The target was a three-helix bundle dimerization domain-containing protein from Nakamurella sp.

Target sequence: MQNVDATAHEAREIDEVMARLRERFPTVGAERIRGVVEEEHRAFDGRPIRDFVPVFVERAAIERLRRPAA

Starting antibody Fv, numbered sequentially along each chain: VH: QVQLQQSGPEDVKPGASVKISCKASGYSITSTLYVWNWVKQSPGKGLEWLAHILSSGRTTYNPSLKSRATLTVDKSSSTVYLELRSLTSEDSSVYYCARDDPEIFSIALEYWGQGTTVTVSS VL: DIVMTQTPSSLPVSLGDQASISCRSSQSVYDGRLGNLLEWYLQKPGQSPKLLIYKASTRASGVPDRFSGSGSGTDFTLKISRVEAEDLGIYYCFQWLNSPQTFGAGTKLELK

Predicted starting complex, target first:
Amino acid sequence: MQNVDATAHEAREIDEVMARLRERFPTVGAERIRGVVEEEHRAFDGRPIRDFVPVFVERAAIERLRRPAA
Amino acid sequence: QVQLQQSGPEDVKPGASVKISCKASGYSITSTLYVWNWVKQSPGKGLEWLAHILSSGRTTYNPSLKSRATLTVDKSSSTVYLELRSLTSEDSSVYYCARDDPEIFSIALEYWGQGTTVTVSS
Amino acid sequence: DIVMTQTPSSLPVSLGDQASISCRSSQSVYDGRLGNLLEWYLQKPGQSPKLLIYKASTRASGVPDRFSGSGSGTDFTLKISRVEAEDLGIYYCFQWLNSPQTFGAGTKLELK
């Protein structure tokens, strides 16, 4: 049985990642931040230890957002 | 430049509880998610991972703790706490906190506290 | 639980020797996104552990290039090309692919 609370908890954590990235990259548009975060989040589908997913989504997104938009 | 400072040694009786603190100081990126860990080392023995807590409050415990531990985090003070309950002599150890470095793409334990000695004696 | 087996348990050396320490995991510690989730730590007498290598082969900041890590999946090696006095202590491998995260039992690098 899937734990719905764990999935909802992760979704809130990902929203918090986006909020922190808006603070860190104030000149980057919200749509670009969302797109980068969603793409990185999908890269961890099926990962068994979910606790660290928001950590790595944020760090991957920071790396991409430091570079100018392609 | 990040330093982790742990609370001082604890001498307690069997059945007691202790609460150990670990505070990060020095330069830190305040708007990021950190992974904090606790690691136990018994006298003359190796290292045992006990638990982690993320800045979000998300926690995972080693089953070896038998539900006798609680981790909490205070983001505003960059401090984490380990509470150990129902102590026995087997809990006599040095307890380390360790934290990751958000600038690397890993949760490797880059920063370590100085350790807190807990002695449980009757 | 993933069991991490280190060999040897004790490694006597002379200064200047090459040293090689093995770590084997009971199951793969490889993640397709993150690589090999295997780290090496050194604990010198009376000190906290210190990160040497992460992702099996990447040196942490400030770690001399005489330290190198290699391996993948279940078999990992830490090599020290020329042992110095400051390298003496206990080396631990560590995995964090699965919970509980686990250390090896340690390898003590000591003078002959």
């Amino acid at each position: 049985m899937q734990n719905v609370d764990a999935t909802a908890h992760e979704a809130r954590e990902i929203d918090e990642v986006m909020a922190r990235l808006r603070e860190r990259f104030p000149t980057v548009g919200a749509e670009r931040i969302r797109g980068v975060v969603e793409e990185e989040h999908r890269a961890f589908d099926g990962r068994p230890i979910r606790d660290f997913v928001p950590v790595f989504v944020e760090r991957a997104a920071i790396e991409r957002l430091r570079r100018p938009a392609a | 430049q990040v330093q982790l400072q742990q609370s001082g040694p604890e001498d307690v009786k069997p059945g007691a509880s202790v609460k150990i603190s670990c505070k990060a100081s020095g330069y830190s990126i305040t708007s990021t998610l950190y992974v904090w860990n606790w690691v136990k080392q018994s006298p003359g023995k190796g290292l045992e991972w006990l638990a982690h807590i993320l800045s979000s409050g998300r926690t995972t415990y080693n089953p070896s703790l038998k539900s006798r531990a609680t981790l909490t985090v205070d983001k505003s003070s960059s401090t984490v706490y380990l509470e150990l309950r129902s102590l026995t002599s087997e809990d006599s150890s040095v307890y380390y906190c360790a934290r990751d470095d958000p600038e690397i793409f890993s949760i490797a334990l880059e920063y370590w506290g100085q350790g807190t000695t807990v002695t449980v004696s009757s | 639980d993933i069991v991490m087996t280190q060999t040897p348990s004790s490694l006597p050396v002379s200064l200047g020797d090459q040293a090689s320490i093995s770590c084997r995991s009971s199951q793969s510690v490889y993640d397709g996104r993150l690589g090999n989730l295997l780290e090496w730590y050194l604990q010198k007498p009376g000190q906290s552990p210190k990160l040497l290598i992460y992702k099996a082969s990447t040196r942490a900041s400030g770690v001399p290039d005489r330290f190198s890590g290699s391996g993948s999946g279940t078999d990992f090696t830490l090599k020290i090309s020329r042992v110095e006095a400051e390298d003496l202590g206990i080396y631990y491998c560590f995995q964090w692919l699965n919970s509980p995260q686990t250390f090896g039992a340690g390898t003590k690098l000591e003078l002959k």

All structures and effects on binding described here were computed by a predictive model, and none was measured in a laboratory.

## Design 1: CDR-H3 and CDR-L1

With heavy-chain F105→M + light-chain D31→E, predicted affinity rose above that of the starting antibody. The phenylalanine had rested against target F56, R59 and A60, and the slimmer, more flexible methionine kept F56 and R59. The glutamate preserved the aspartate's salt bridge to target R47.

Nearby, heavy-chain P102 gained a backbone hydrogen bond to target R59, and light-chain L34 reached target I49. The loops may have settled more closely, although neither mutation could be credited alone. Both were carried forward into the working design, the best so far and the basis for each comparison.

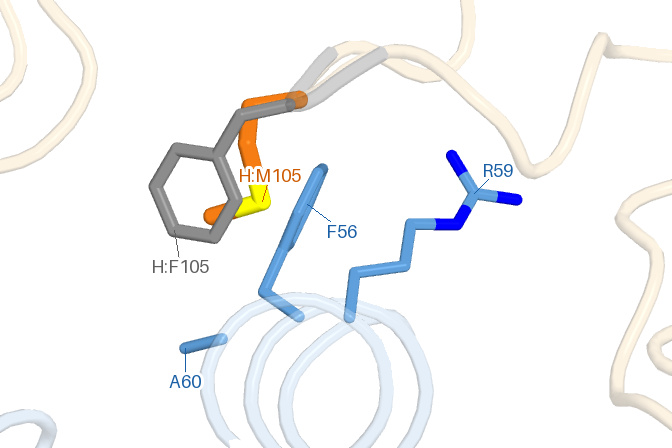
Heavy-chain F105→M beside target F56, R59 and A60, with the old side chain in gray, the new one in orange and target residues in blue. Only one of the repeated predictions is pictured each time, with dashes for its possible hydrogen bonds; some don't hold up in repeat predictions, and the text doesn't count them.

## Design 2: CDR-L1 and CDR-L3

Light-chain R33→V + Q101→Y underperformed the working design in silico. The arginine had formed a salt bridge with target E40 and lain along A43 and F44. Valine touched target F44 and R47 but had no charge to offer E40.

The tyrosine turned a glancing contact with target F52 into real packing and hydrogen-bonded to target D51. Meanwhile, heavy-chain H52 lost its own bond to D51, and heavy-chain T32 its bond to target E58. The new contacts apparently did not repay the losses, and the pair was dropped.

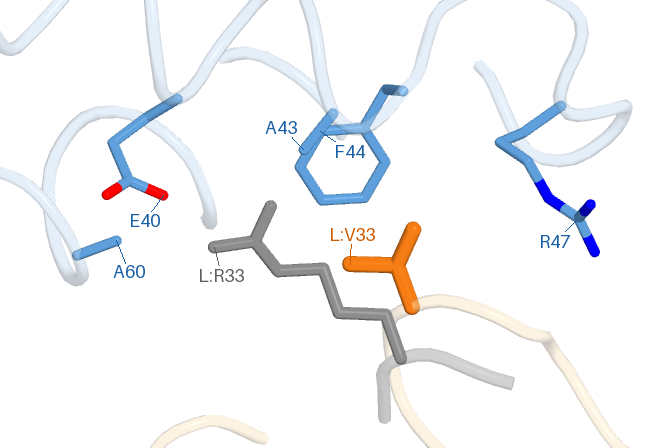
Light-chain R33→V with target E40, A43, F44, R47 and A60.

## Design 3: CDR-H3

Predicted affinity decreased with heavy-chain S106→Y. This position hydrogen-bonded to target R59 through its backbone, so the bond survived the change. However, heavy-chain D101 lost its backbone bond to R59, and heavy-chain T32 let go of target E58. The bulky ring may have disturbed the loop around R59 while adding no contact of its own. Serine stayed.

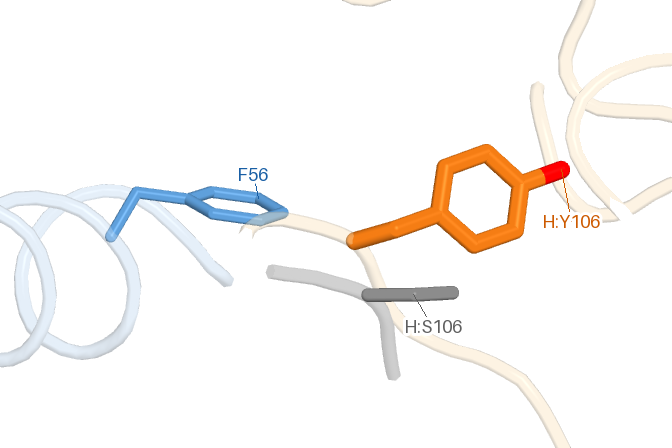
Heavy-chain S106→Y near target F56.

## Design 4: CDR-H2 and CDR-L1

Heavy-chain R58→Q + light-chain L34→V left predicted affinity about the same. The arginine had made salt bridges to target E13 and D51, whereas the neutral glutamine only leaned on target H9. The leucine had covered target F44, I49 and F56, of which the shorter valine reached only F56.

Light-chain R33 picked up a contact with target R47, but the contacts did not explain why so many losses cost so little. The working design was unchanged.

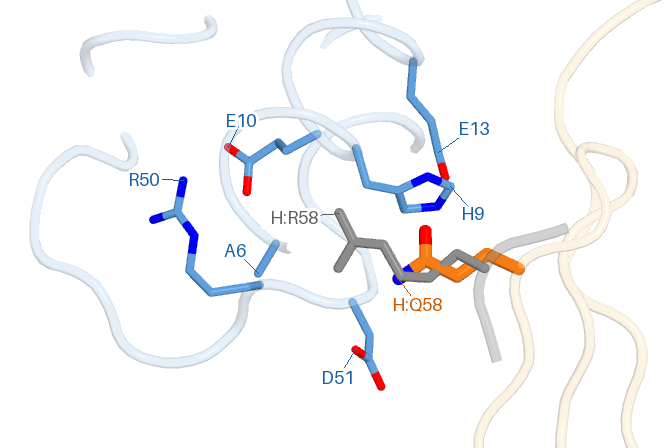
Heavy-chain R58→Q among target residues including H9, E13 and D51.

## Design 5: CDR-H3 and CDR-L1

Combining heavy-chain D100→E + light-chain L34→Y made predicted affinity fall. The glutamate kept the salt bridge to target R59 and added packing against it, but heavy-chain D101 and P102 lost their backbone bonds to that arginine. The tyrosine retained target F44 and F56 while giving up I49.

A longer acid might have shifted R59 within the loop, though the tyrosine could also have been responsible. Neither mutation was kept.

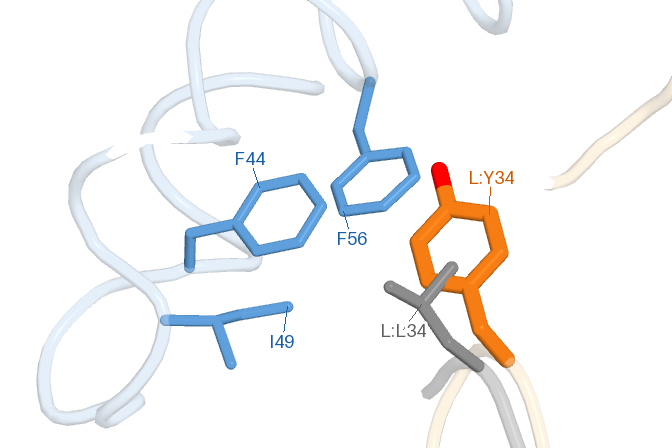
Light-chain L34→Y with target F44, I49 and F56.

## Design 6: CDR-H1

Heavy-chain L33→I performed on a par with the working design in silico. Both isomers nestled against target R20, P54 and V55. With isoleucine, the backbone hydrogen bond to target E58 disappeared, as did the bond from neighboring heavy-chain T32. This suggested that the hydrophobic contact mattered more here than those polar links. Leucine was retained.

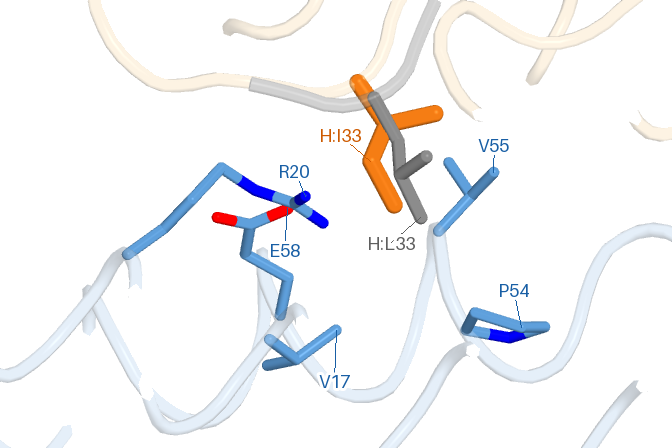
Heavy-chain L33→I with target V17, R20, P54, V55 and E58.

## Design 7: CDR-H2 and CDR-L1

For heavy-chain G57→N + light-chain G32→L, predicted affinity decreased. The heavy-chain glycine had made no stable contact, and asparagine only grazed target H9. The light-chain glycine had brushed target R47, and leucine found no lasting partner.

Elsewhere, heavy-chain L33 lost its packing with target R20, and heavy-chain R58 its packing with target E13. Glycine permits backbone angles that other residues resist, so either replacement may have strained a loop. Both glycines stayed.

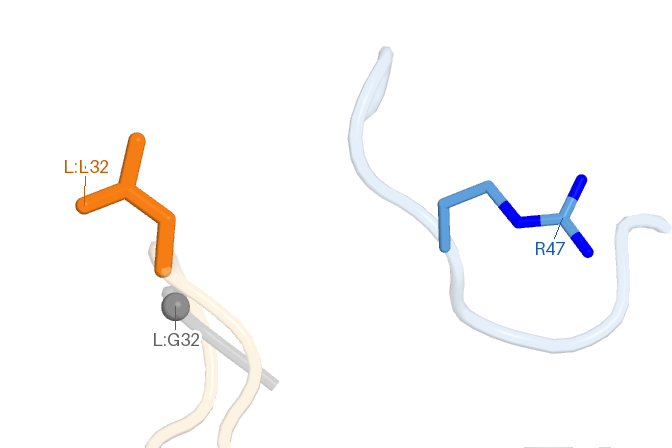
Light-chain G32→L near target R47.

## Design 8: CDR-H2

Heavy-chain L54→T underperformed in silico. Threonine still touched target V55, as leucine had, but offered a smaller, more polar surface. Heavy-chain L33 also shifted, trading its contact with target P54 for one with E58 and moving its backbone bond from target E58 to R59. Leucine's shape may have helped to seat the neighboring loop, and it was kept.

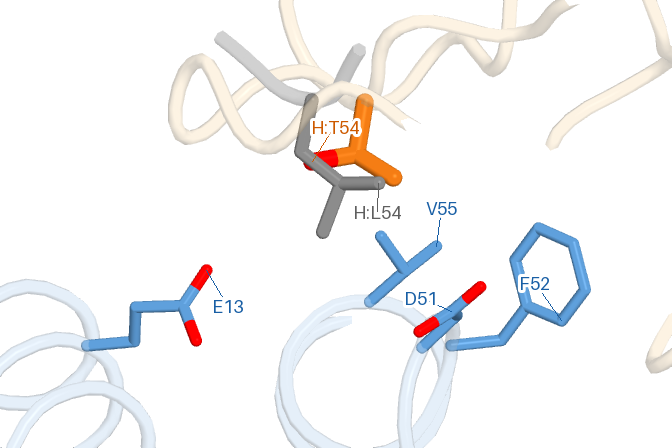
Heavy-chain L54→T with target E13, D51, F52 and V55.

## Design 9: CDR-H1

Predicted affinity increased with heavy-chain Y34→L. Neither side chain made a persistent contact with the target, so the contacts did not account for the result. The position lay between heavy-chain L33 and V35, both interface residues, which made an indirect effect on loop shape plausible. The mutation joined the working design.

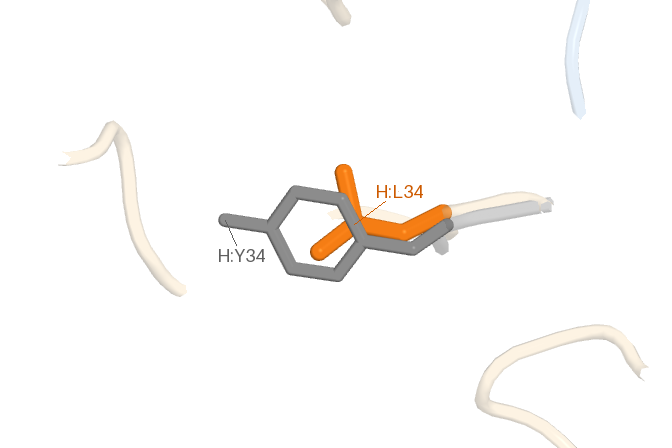
Heavy-chain Y34→L, with no target residue close enough to be drawn.

## Design 10: CDR-H1

Heavy-chain T32→K lowered predicted affinity. Threonine had hydrogen-bonded to target E58. The lysine did not pair with that acid, and instead lay against target I62 with its positive charge close to target R24 and R66.

Since design 6 had lost the E58 bond at little cost, repulsion seemed the likelier cause. An acidic partner nearby did not make this a good site for a basic residue, and threonine remained.

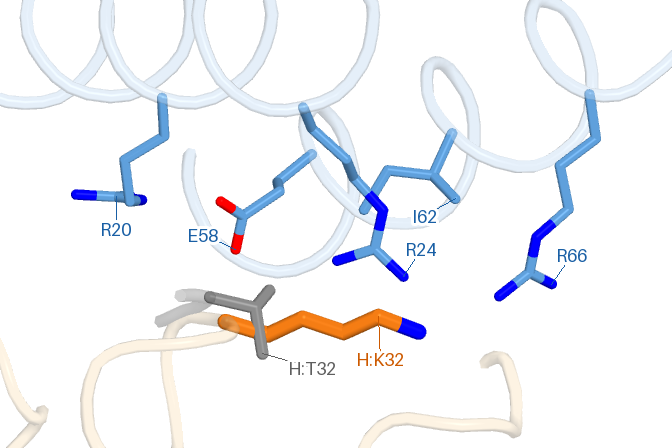
Heavy-chain T32→K with target R20, R24, E58, I62 and R66.

## Design 11: CDR-L1

After light-chain L34→D, predicted affinity fell. Aspartate formed a salt bridge with target R47 but abandoned the hydrophobic patch of target F44, I49 and F56. Heavy-chain R58 also rearranged, gaining a salt bridge to target D51 while losing bonds to the backbone of target R50 and D51.

An exposed ion pair probably could not compensate for uncovering that patch. This fitted design 4, where valine had kept some nonpolar contact and was tolerated, albeit alongside another mutation. Leucine was kept.

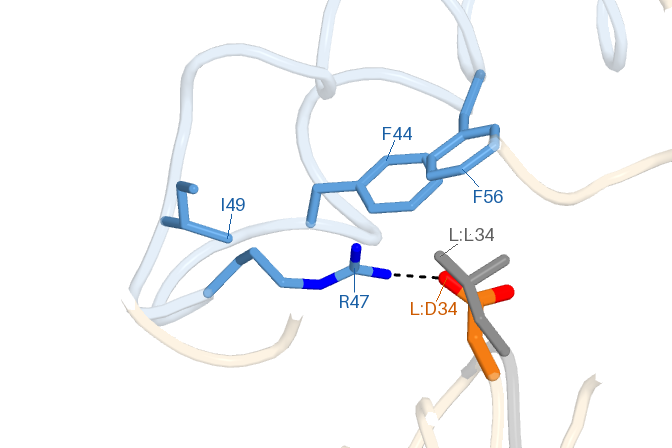
Light-chain L34→D with target F44, R47, I49 and F56.

## Design 12: CDR-H1 and CDR-H2

Heavy-chain W36→F + T59→A outperformed the working design in silico. Neither position held a steady target contact before or after. Heavy-chain R58, next to the new alanine, gained a salt bridge to target D51 and lost a bond to the backbone of target R50, while heavy-chain S56 lost packing against target E13.

The same salt bridge had appeared in designs 10 and 11, so it was not a sufficient explanation. The smaller side chains may have adjusted the loops indirectly, and both were carried forward.

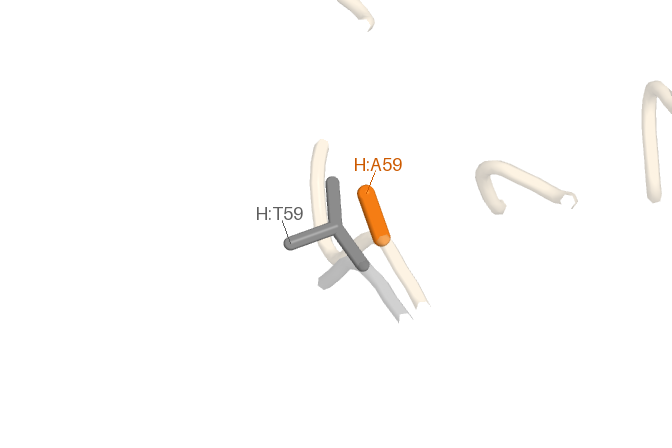
Heavy-chain T59→A, with no target residue near enough to be shown.

## Design 13: CDR-H2 and CDR-H3

Predicted affinity decreased for heavy-chain L54→F + I104→T. Phenylalanine extended the leucine's contact with target V55 to D51 and F52, and threonine preserved the backbone bond to target R59.

However, heavy-chain V35 lost contact with target V55, and heavy-chain H52 and R58 no longer pressed against target D51. The ring may have crowded out its neighbors. Together with design 8, this hinted at a site sized for leucine, although the second mutation left the cause uncertain. Both were discarded.

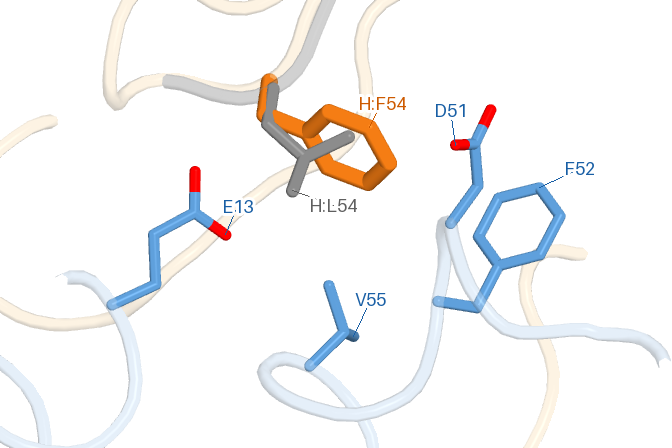
Heavy-chain L54→F with target E13, D51, F52 and V55.

## Design 14: CDR-H3 and CDR-L3

The pair heavy-chain S106→I + light-chain W96→F underperformed in silico. Isoleucine maintained the backbone bond to target R59. The tryptophan had spanned target F52 and F56, whereas the smaller phenylalanine met I49 and F52. Light-chain L34 also lost target F44 and I49, and heavy-chain H52 lost its hydrogen bond to target D51.

Poorer coverage of the aromatic patch was one possible cause. Another was added bulk at heavy-chain position 106, as in design 3. The pair was set aside.

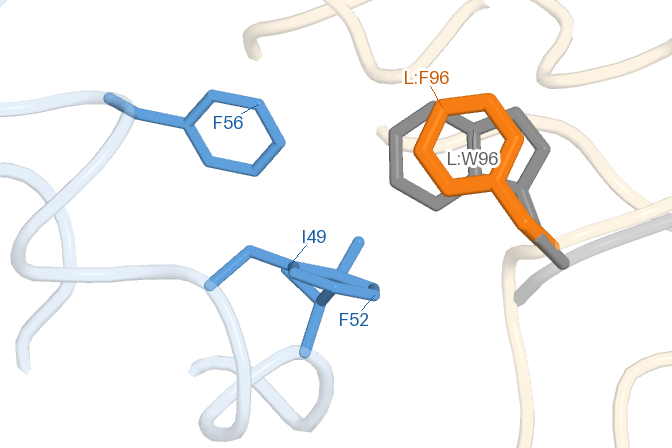
Light-chain W96→F with target I49, F52 and F56.

## Design 15: CDR-H3

Predicted affinity was essentially unchanged by heavy-chain I104→L. Both residues bonded to target R59 through the backbone, which probably explained why a similar side chain made little difference. Light-chain R33 gained a hydrogen bond to the backbone of target E40, without evident benefit. Isoleucine stayed.

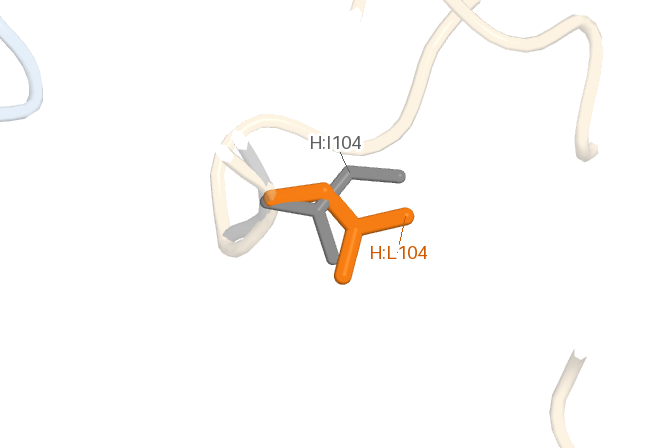
Heavy-chain I104→L, with no target residue within drawing range.

## The resulting antibody

Design 12 was the best overall, carrying heavy-chain Y34→L + W36→F + T59→A + F105→M and light-chain D31→E. It far outperformed the starting antibody in silico, and its interface was predicted with confidence.

Final sequence: VH: QVQLQQSGPEDVKPGASVKISCKASGYSITSTLLVFNWVKQSPGKGLEWLAHILSSGRATYNPSLKSRATLTVDKSSSTVYLELRSLTSEDSSVYYCARDDPEIMSIALEYWGQGTTVTVSS VL: DIVMTQTPSSLPVSLGDQASISCRSSQSVYEGRLGNLLEWYLQKPGQSPKLLIYKASTRASGVPDRFSGSGSGTDFTLKISRVEAEDLGIYYCFQWLNSPQTFGAGTKLELK

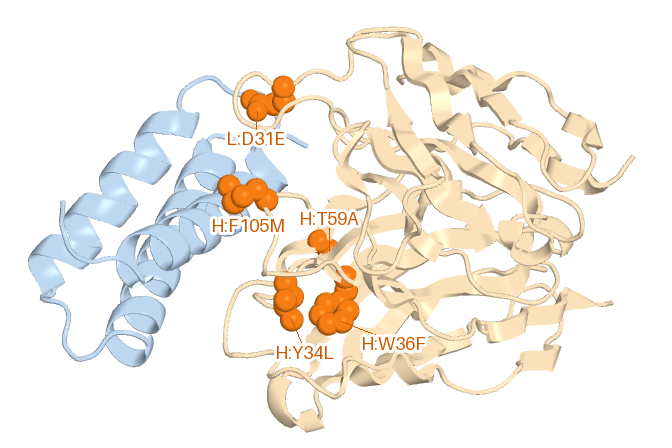
The whole final complex, with the target in pale blue, the antibody in pale orange and side chains that differ from the start as orange spheres.

## What the predictions favored

The predictions favored nonpolar cover over target F44, I49, F52, P54, V55 and F56. Heavy-chain L33, V35, L54, M105 and I107 supplied it, together with light-chain L34 and W96. Leucine and isoleucine served about equally at heavy-chain position 33, while no tested replacement improved on heavy-chain L54.

Target R59 was the polar focus, held by heavy-chain D100 and the CDR-H3 backbone, with a small serine preferred at position 106. Around the edge, acidic heavy-chain E103 and light-chain E31 met target R66 and R47. Heavy-chain H52, S56, R58 and T60 bonded to the acidic target residues E13 and D51, although the R58 salt bridges did not appear essential.

The predictions disfavored positive charge near target R24 and R66, an acid on the hydrophobic patch, bulk at heavy-chain position 106 and replacing heavy-chain G57 and light-chain G32 together. They favored smaller side chains just outside the interface, at heavy-chain position 34 and at 36 and 59 as a pair, for reasons the contacts left open.